# Mutating a helical minibinder against a Chloroflexota nucleotidyltransferase domain protein

The target was a nucleotidyltransferase domain-containing protein from Chloroflexota, possibly a single domain of it. The site was a helical surface where exposed hydrophobic side chains lay among charged ones.

Target sequence: MLYSGTGCAMVDLALQPRIIELEAYLPRLRAYLRRPEISLAYLYGSYAKGRPWLHSDVDIAVLLTEEIEEREYFDYRLRYIGGIAHLLHFDDVDVQVLNGASVEFQYQVIAGGRVLFVQQEAIRVRFETQVMLAYFDLKPILDEYYRHLFRRIKEGKFSARLPGYIAQAKAAAGRSRSVGRLSGTQS

Starting binder, 94 residues: SEIERENKELTELDAEAYNKMRRHYFETYPPEERDEEIDELLDEIAGILDELENSDLSDEEMEEKLVEALDVLFELMEKLNEFDERIRRRRRRR

Co-folded model of the target and the binder:
Amino acid sequence: MLYSGTGCAMVDLALQPRIIELEAYLPRLRAYLRRPEISLAYLYGSYAKGRPWLHSDVDIAVLLTEEIEEREYFDYRLRYIGGIAHLLHFDDVDVQVLNGASVEFQYQVIAGGRVLFVQQEAIRVRFETQVMLAYFDLKPILDEYYRHLFRRIKEGKFSARLPGYIAQAKAAAGRSRSVGRLSGTQS
Amino acid sequence: SEIERENKELTELDAEAYNKMRRHYFETYPPEERDEEIDELLDEIAGILDELENSDLSDEEMEEKLVEALDVLFELMEKLNEFDERIRRRRRRR
């Protein structure tokens, strides 16, 4: 527990961001993640890319077995965050659950991440191939959607039905008198 | 057996991923626009899938080849995504 404002050197050092030498802890981290309810575990983010900086989290993602219900995911996240932070002696730890996460996030983890634990290689092959298939189907749709959205923003089409960021900011500041009139003009 | 059934299912899944990416690539890009690195990755995957289907592999050898195929599919997916983005940017500037 940090006691800010009580002492200068010791409390200040405890509050200073730092980069952890994660490679030294990998055997212990892998051993911790070897749990019957974890099917796969990944390191992702800046530590996985070898480019951490003073505010970087150690980012862990886990795929849990089917026996774990979605309502339990938050509790497992908190347990893993606490356990990993303890074993690393490092507070900036985040843990995410891959089950039911967006395909975009799942792909980010498998494409940019580093495998920490695999319960069975067949599970890894199935999961990662399924994510690749889903992402391959999804990406052109998302790319087309974002292209249309950015084109409308770039062309300044702040129509009555889709006011721009500046128009929304003005409406929030000046009450919402304009919204009713704008709705009437689009029919 | 259950292991043999699972390995067959995984082989079919890898083949599905390969065929989808291969189809996109060949249908979207004429030969003069194609990338040598992507062509080599496609050939590598095709070879691994052929080995999985037509060779007398043990269950352990099958698993090893399935993991190898997965890793190469990943590299192909990443290169293809980068290639699609590069070509799309060039077409917009024109």
């Amino acid at each position: 527990m940090l006691y800010s404002g009580t002492g200068c050197a010791m409390v200040d050092l405890a509050l200073q961001p730092r980069i952890i030498e994660l490679e030294a802890y990998l055997p212990r981290l892998r051993a911790y993640l070897r749990r019957p309810e974890i099917s796969l575990a990944y390191l992702y983010g800046s530590y996985a890319k070898g480019r951490p900086w003073l505010h970087s989290d150690v980012d862990i993602a886990v795929l849990l077995t089917e026996e774990i219900e979605e309502r339990e995911y938050f509790d497992y996240r908190l347990r893993y965050i606490g356990g990993i932070a303890h074993l690393l002696h490092f507070d900036d730890v985040d843990v995410q659950v891959l089950n039911g996460a967006s395909v975009e996030f799942q792909y980010q983890v498998i494409a940019g991440g580093r495998v920490l634990f695999v319960q069975q290689e067949a599970i890894r092959v199935r999961f990662e191939t399924q994510v690749m298939l889903a992402y391959f189907d999804l990406k052109p749709i998302l790319d087309e959607y974002y292209r249309h959205l950015f084109r409308r923003i770039k062309e300044g089409k702040f129509s009555a039905r889709l006011p721009g960021y500046i128009a929304q900011a003005k409406a929030a500041a000046g009450r919402s008198r304009s919204v009713g009139r704008l709705s009437g003009t689009q029919s | 057996s259950e292991i043999e059934r699972e390995n067959k299912e995984l082989t079919e899944l890898d083949a599905e991923a390969y065929n989808k990416m291969r189809r996109h690539y060949f249908e979207t890009y004429p030969p003069e626009e194609r990338d040598e690195e992507i062509d080599e990755l496609l050939d590598e995957i095709a070879g691994i899938l052929d080995e999985l289907e037509n060779s007398d592999l043990s269950d352990e050898e099958m698993e090893e080849k399935l993991v190898e195929a997965l890793d190469v599919l990943f590299e192909l997916m990443e290169k293809l995504n980068e290639f699609d983005e590069r070509i799309r940017r060039r077409r917009r500037r024109r």

Binder helix 1 ran along the target from Ala122 to Asp137, while helix 3 lay beside it and also reached target Tyr107, Ile110 and Ala111. Every structure and binding outcome here was computed, and none was measured.

## Round 1: Leu80Ile

Binder Leu80, in helix 3, rested against target Phe136. Following Leu80Ile, the complex was predicted to be about equally stable, so the starting design remained the current lead. Isoleucine only grazed the ring, suggesting that close packing here mattered little.

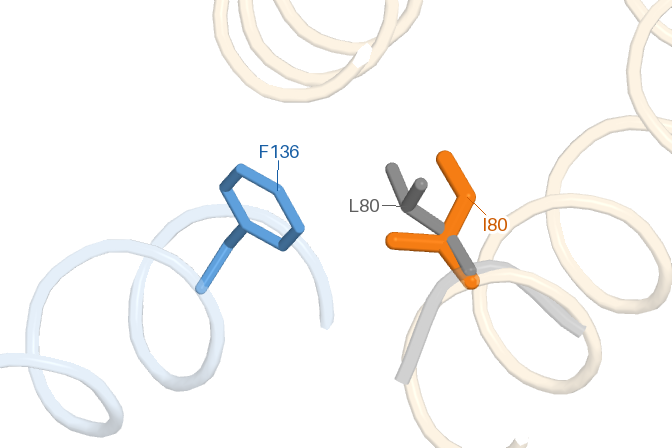
Leu80Ile beside target Phe136, with the old side chain gray, the new one orange and target residues blue. Here and below, any dashes link polar atoms that lie close in one sampled model; some don't hold up in repeat predictions, and the text doesn't count them.

## Round 2: Glu16Lys

Binder Glu16, in helix 1, lay against target Leu133. Glu16Lys had essentially no effect on predicted binding and was not kept. Lysine made the same contact, which probably depended on the aliphatic stem rather than the charge.

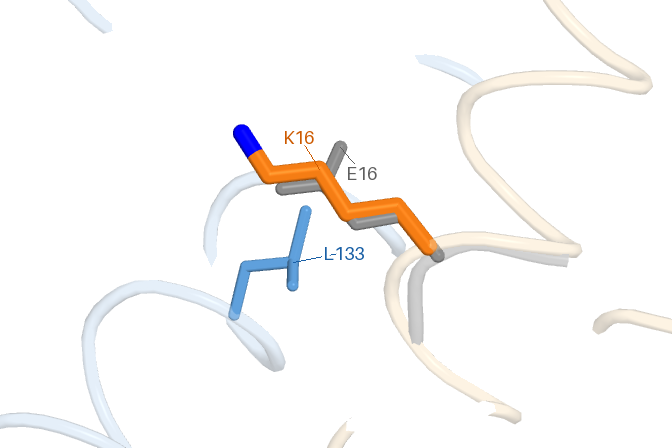
Glu16Lys beside target Leu133.

## Round 3: Lys20Gln and Glu78Asp

In helix 1, binder Lys20 lay across target Leu133 and Phe136 and formed a salt bridge with Asp137. In helix 3, Glu78 packed against and hydrogen-bonded to target Tyr107. Computationally, the double mutant bound very unfavorably compared with the current lead.

Gln20 retained only the contact with target Leu133, and the shorter Asp78 scarcely reached target Tyr107. Lost charge pairing and lost reach were both plausible causes, but could not be separated.

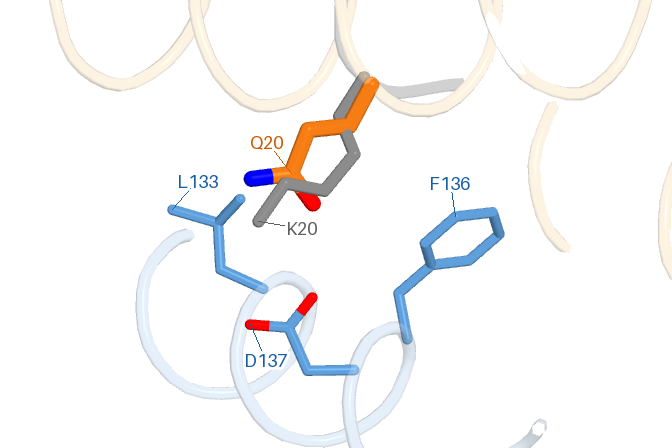
Lys20Gln with target Leu133, Phe136 and Asp137.

## Round 4: Leu73Trp and Leu80Phe

Binder Leu73 and Leu80, both in helix 3, touched target Met132 and Phe136, respectively. The aromatic pair was predicted to leave the binder far less able to bind. No reliable pose emerged, so there were no contacts to interpret, though one or both rings may have been too bulky.

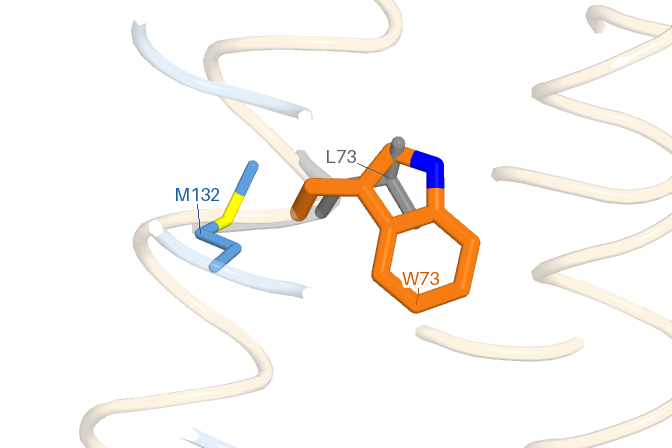
Leu73Trp near target Met132, with the variant superposed on the lead's pose.

## Round 5: Glu16Lys and Asn81Phe

Binder Glu16 touched target Leu133, while Asn81, in helix 3, met only target Lys139. The variant's predicted binding was judged better, and it became the current lead, carrying both mutations forward.

Lys16 stayed on target Leu133, and Phe81 spread across target Tyr135, Phe136 and Lys139. Elsewhere, binder Arg88 moved away from target Lys139 and lost its salt bridge to Asp143. Since Glu16Lys alone had been neutral, the gain probably came from Phe81 covering more nonpolar surface.

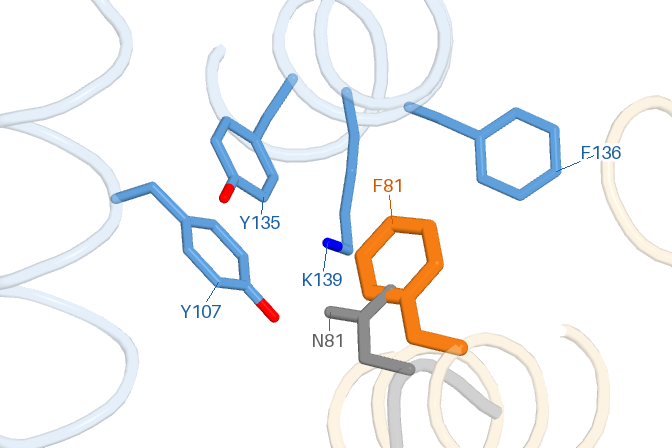
Asn81Phe with target Tyr107, Tyr135, Phe136 and Lys139.

## Round 6: Leu70Asn and Glu78Pro

In helix 3, binder Leu70 sat against target Arg124, Val125 and Glu128, and binder Glu78 hydrogen-bonded to target Tyr107. Following these mutations, the modelled complex was much less stable.

The pose shifted: Asn70 met target Tyr145 and Pro163, Pro78 had no consistent partner, and binder Leu66 left target Val125. Asparagine is poorly suited to nonpolar packing and proline disrupts helices, so either could have been responsible.

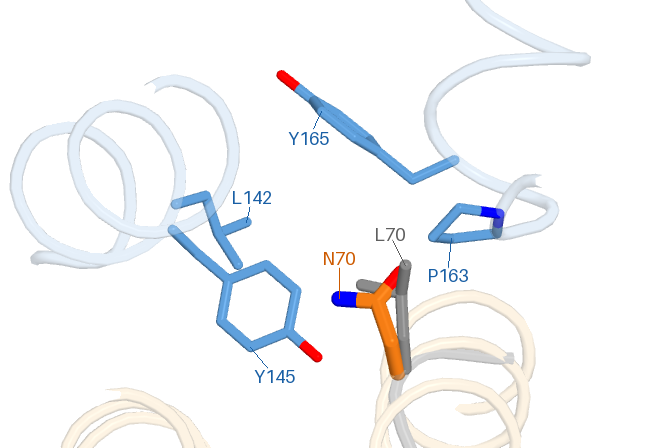
Leu70Asn with target Leu142, Tyr145, Pro163 and Tyr165, the lead superposed on the variant's pose.

## Round 7: Leu13Val

Binder Leu13, in helix 1, nestled among target Arg126, Thr129, Gln130 and Leu133. Leu13Val greatly weakened predicted binding. The binder docked differently, with Val13 on target Ile141. Valine is shorter, branches near the backbone and favors helices less, so it probably could not fill leucine's place despite being hydrophobic.

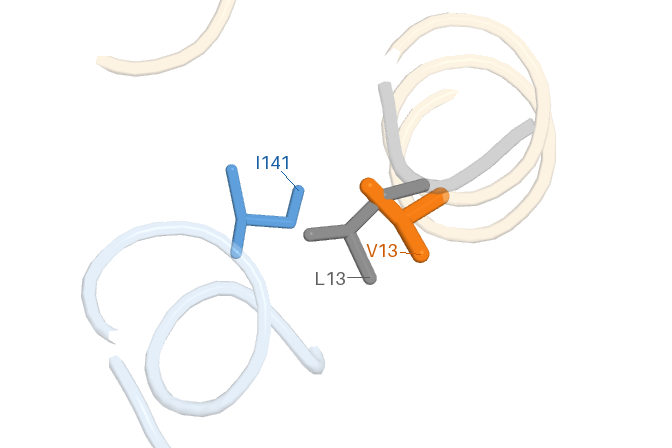
Leu13Val with target Ile141, the lead superposed on the variant's pose.

## Round 8: Ala17Gly and Val67Ile

Binder Ala17, in helix 1, touched target Leu133, and Val67, in helix 3, touched target Glu121. Computationally, the binder carrying both mutations compared very unfavorably with the current lead.

In a different pose, Gly17 brushed target Phe136, Leu138 and Ile141, while Ile67 met target Pro163. Glycine may have cost both a packing methyl and helix stability, although the larger isoleucine could also have contributed.

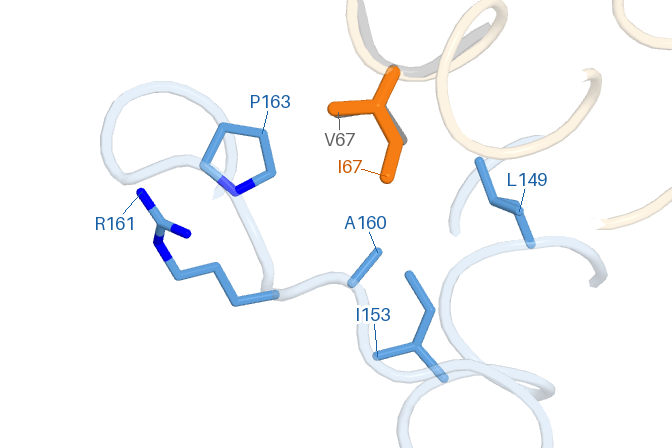
Val67Ile with target Leu149, Ile153, Ala160, Arg161 and Pro163, the lead superposed on the variant's pose.

## Round 9: Arg88His

Binder Arg88, late in helix 3, sat near the like charge of target Arg147. Arg88His was predicted to leave the binder about as able to bind, and arginine was retained. Histidine made only glancing contact with target Arg147, and binder Leu80 came away from target Phe136. Any relief of repulsion was apparently small or offset.

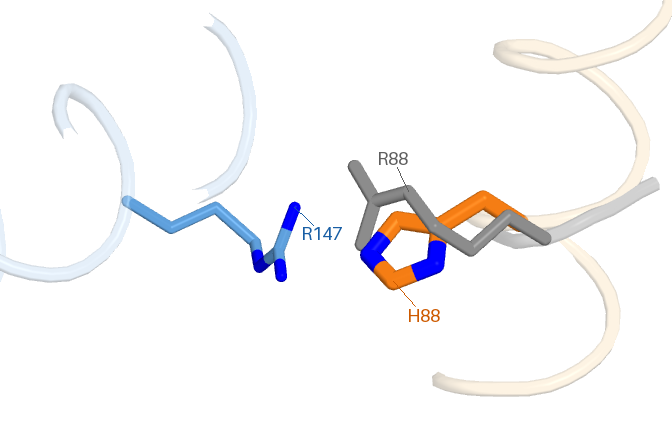
Arg88His beside target Arg147.

## Round 10: Glu6His and Ala17Ser

In helix 1, binder Glu6 and Ala17 rested on target Ala122 and Leu133, respectively. Set against the current lead, the variant's modelled binding was judged far worse.

The binder adopted another pose, with His6 against target Glu144 and His148, hydrogen-bonding to the former. Ser17 touched target Asp137 and hydrogen-bonded to the backbone of Phe136. These bonds apparently did not compensate for the original interface. A hydroxyl may have been unwelcome beside target Leu133, but neither mutation was tested alone.

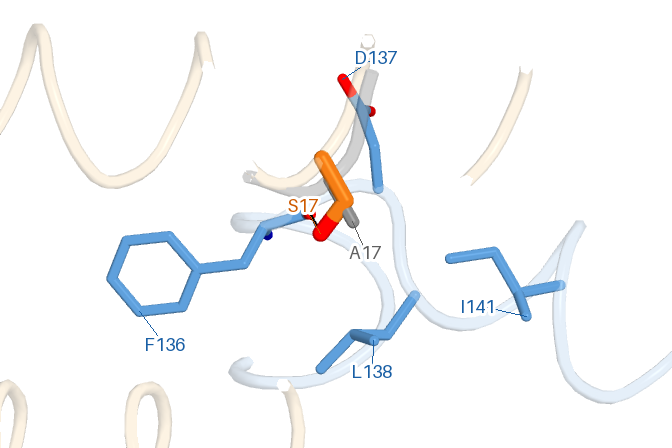
Ala17Ser with target Phe136, Asp137, Leu138 and Ile141, the lead superposed on the variant's pose.

## Round 11: Leu70Phe and Leu73Met

Binder Leu70 covered target Arg124, Val125 and Glu128, while Leu73 only skimmed target Met132 in this lead. Following the two mutations, the complex was predicted to be much less stable.

Phe70 lay further along the target helix, on Glu128, Thr129 and Met132, and Met73 remained marginal. Binder Glu63, Leu66 and Met77 lost their respective contacts with target Glu121, Val125 and Tyr135. The ring may have wedged helix 3 away, though Met73 could not be cleared of blame.

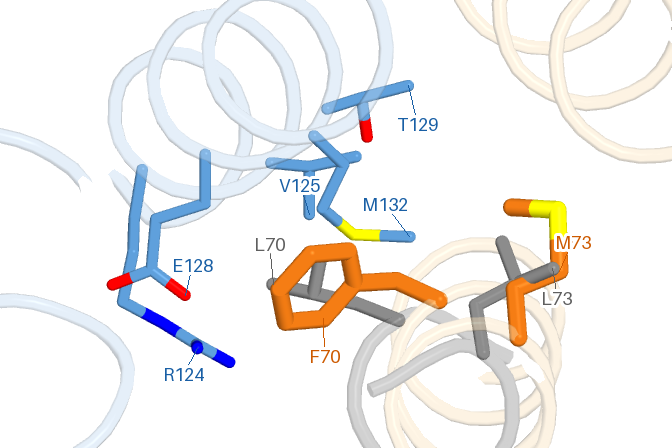
Leu70Phe and Leu73Met with target Arg124, Val125, Glu128, Thr129 and Met132.

## Round 12: Phe74Met

Binder Phe74, in helix 3, occupied a hydrophobic patch formed by target Tyr107, Ile110, Ala111 and Met132. Phe74Met improved predicted binding and was carried into the new lead. Methionine touched the same residues, so the contacts alone did not explain the gain. Its flexible chain perhaps fitted more comfortably than a rigid ring.

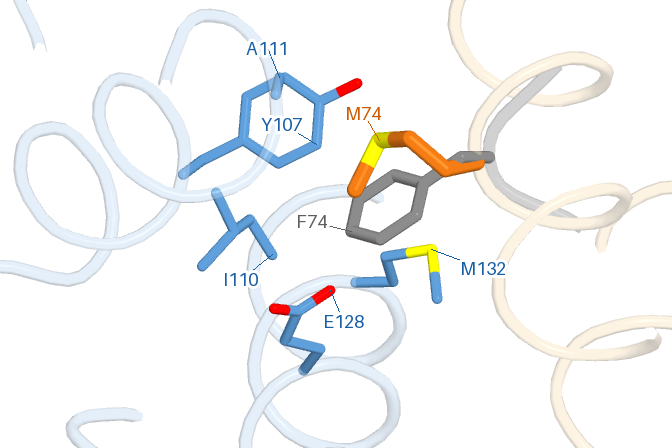
Phe74Met with target Tyr107, Ile110, Ala111, Glu128 and Met132.

## Round 13: Leu73Phe and Met74Phe

Binder Leu73 now packed against target Met132, and Met74 against target Tyr107, Ile110, Ala111 and Met132. Phenylalanine at both positions was predicted to leave the binder far less able to bind.

The pose changed, putting Phe74 on target Leu142, Tyr146 and Tyr165 and leaving Phe73 without a lasting partner. The reversion presumably surrendered the previous gain, but earlier leads had held their pose with Phe74, which implicated the added bulk at position 73 in the displacement.

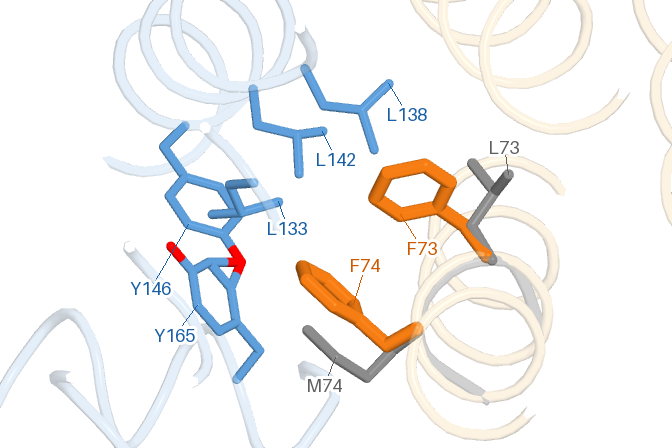
Met74Phe and Leu73Phe with target Leu133, Leu138, Leu142, Tyr146 and Tyr165, the lead superposed on the variant's pose.

## Round 14: Phe81Met

In the current lead, binder Phe81 contacted target Tyr107, Tyr135, Phe136 and Lys139. Computationally, the binder carrying Phe81Met bound comparably, and phenylalanine stayed. Methionine kept all those partners except Phe136, suggesting that a sizeable hydrophobic side chain mattered more than aromaticity.

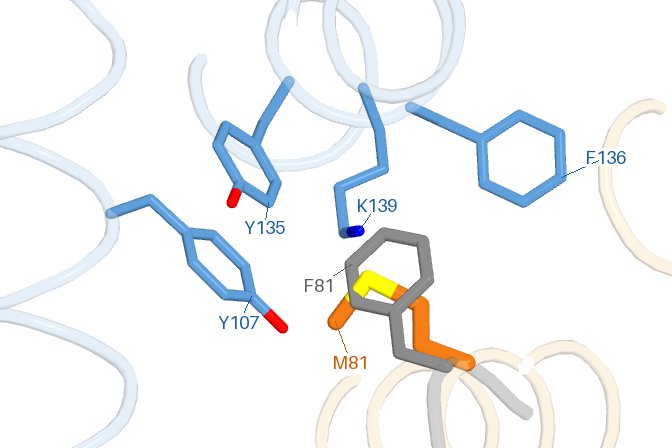
Phe81Met with target Tyr107, Tyr135, Phe136 and Lys139.

## Round 15: Leu13Ser

Binder Leu13 still sat among target Arg126, Thr129, Gln130 and Leu133. The serine variant's predicted binding was judged far worse than the current lead's. It could not be placed with confidence, but as with valine, the likely problem was a side chain too short to fill the space, here compounded by polarity.

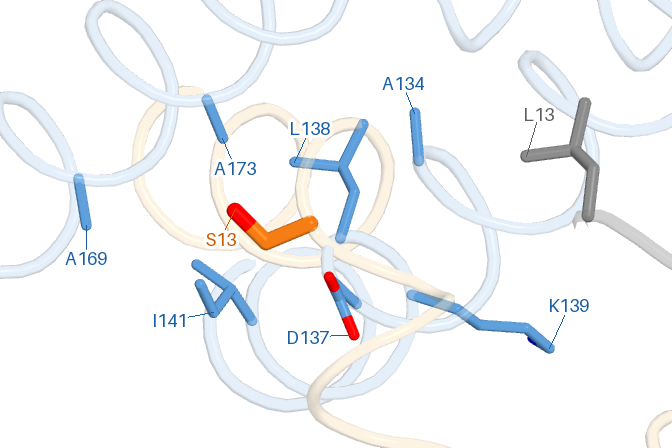
Leu13Ser with target Ala134, Asp137, Leu138, Lys139, Ile141, Ala169 and Ala173, the variant superposed on the lead's pose.

## The final design: Glu16Lys, Phe74Met and Asn81Phe

The best design was the lead from round 12. It was predicted to bind far better than the starting design, with a confidently modelled interface.

Final sequence: SEIERENKELTELDAKAYNKMRRHYFETYPPEERDEEIDELLDEIAGILDELENSDLSDEEMEEKLVEALDVLMELMEKLFEFDERIRRRRRRR

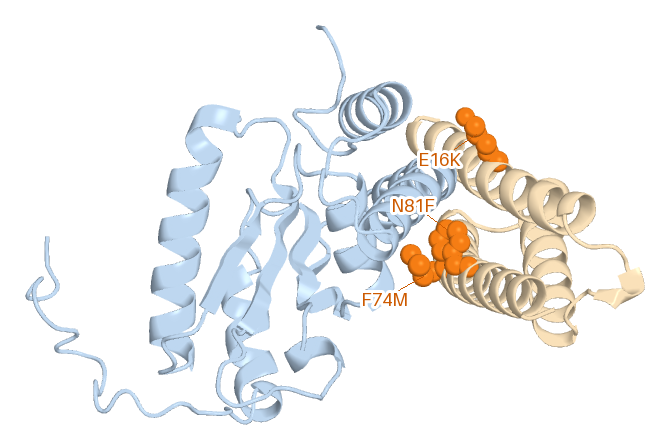
The final complex, with the target pale blue, the binder pale orange and the side chains that differ from the start as orange spheres.

## What this target wanted from a binder

On binder helix 1, the predictions favored leucine at 13, seated between target Arg126 and Leu133. Every lead also kept Ala17 against target Leu133 and Lys20 paired with target Asp137, although these were changed only in double mutants. Binder Glu9 and Asp71 supplied salt bridges to target Arg126 and Arg124 that went untested.

On helix 3, the predictions favored methionine at 74, on the patch around target Ile110 and Met132, and a large hydrophobic residue at 81, either phenylalanine or methionine, against target Tyr135 and Lys139. Double mutants gave more tentative support to keeping leucines at 70 and 73 and a glutamate at 78 that could reach target Tyr107. Binder positions 16, 80 and 88 tolerated the single mutations tried.

The predictions argued against shortening binder Leu13 and, less certainly, against glycine or serine at 17, aromatic rings at 70 or 73, asparagine at 70, glutamine at 20, and aspartate or proline at 78. Overall, they favored hydrophobic side chains sized to each patch, held on intact helices and flanked by polar residues long enough to meet their partners.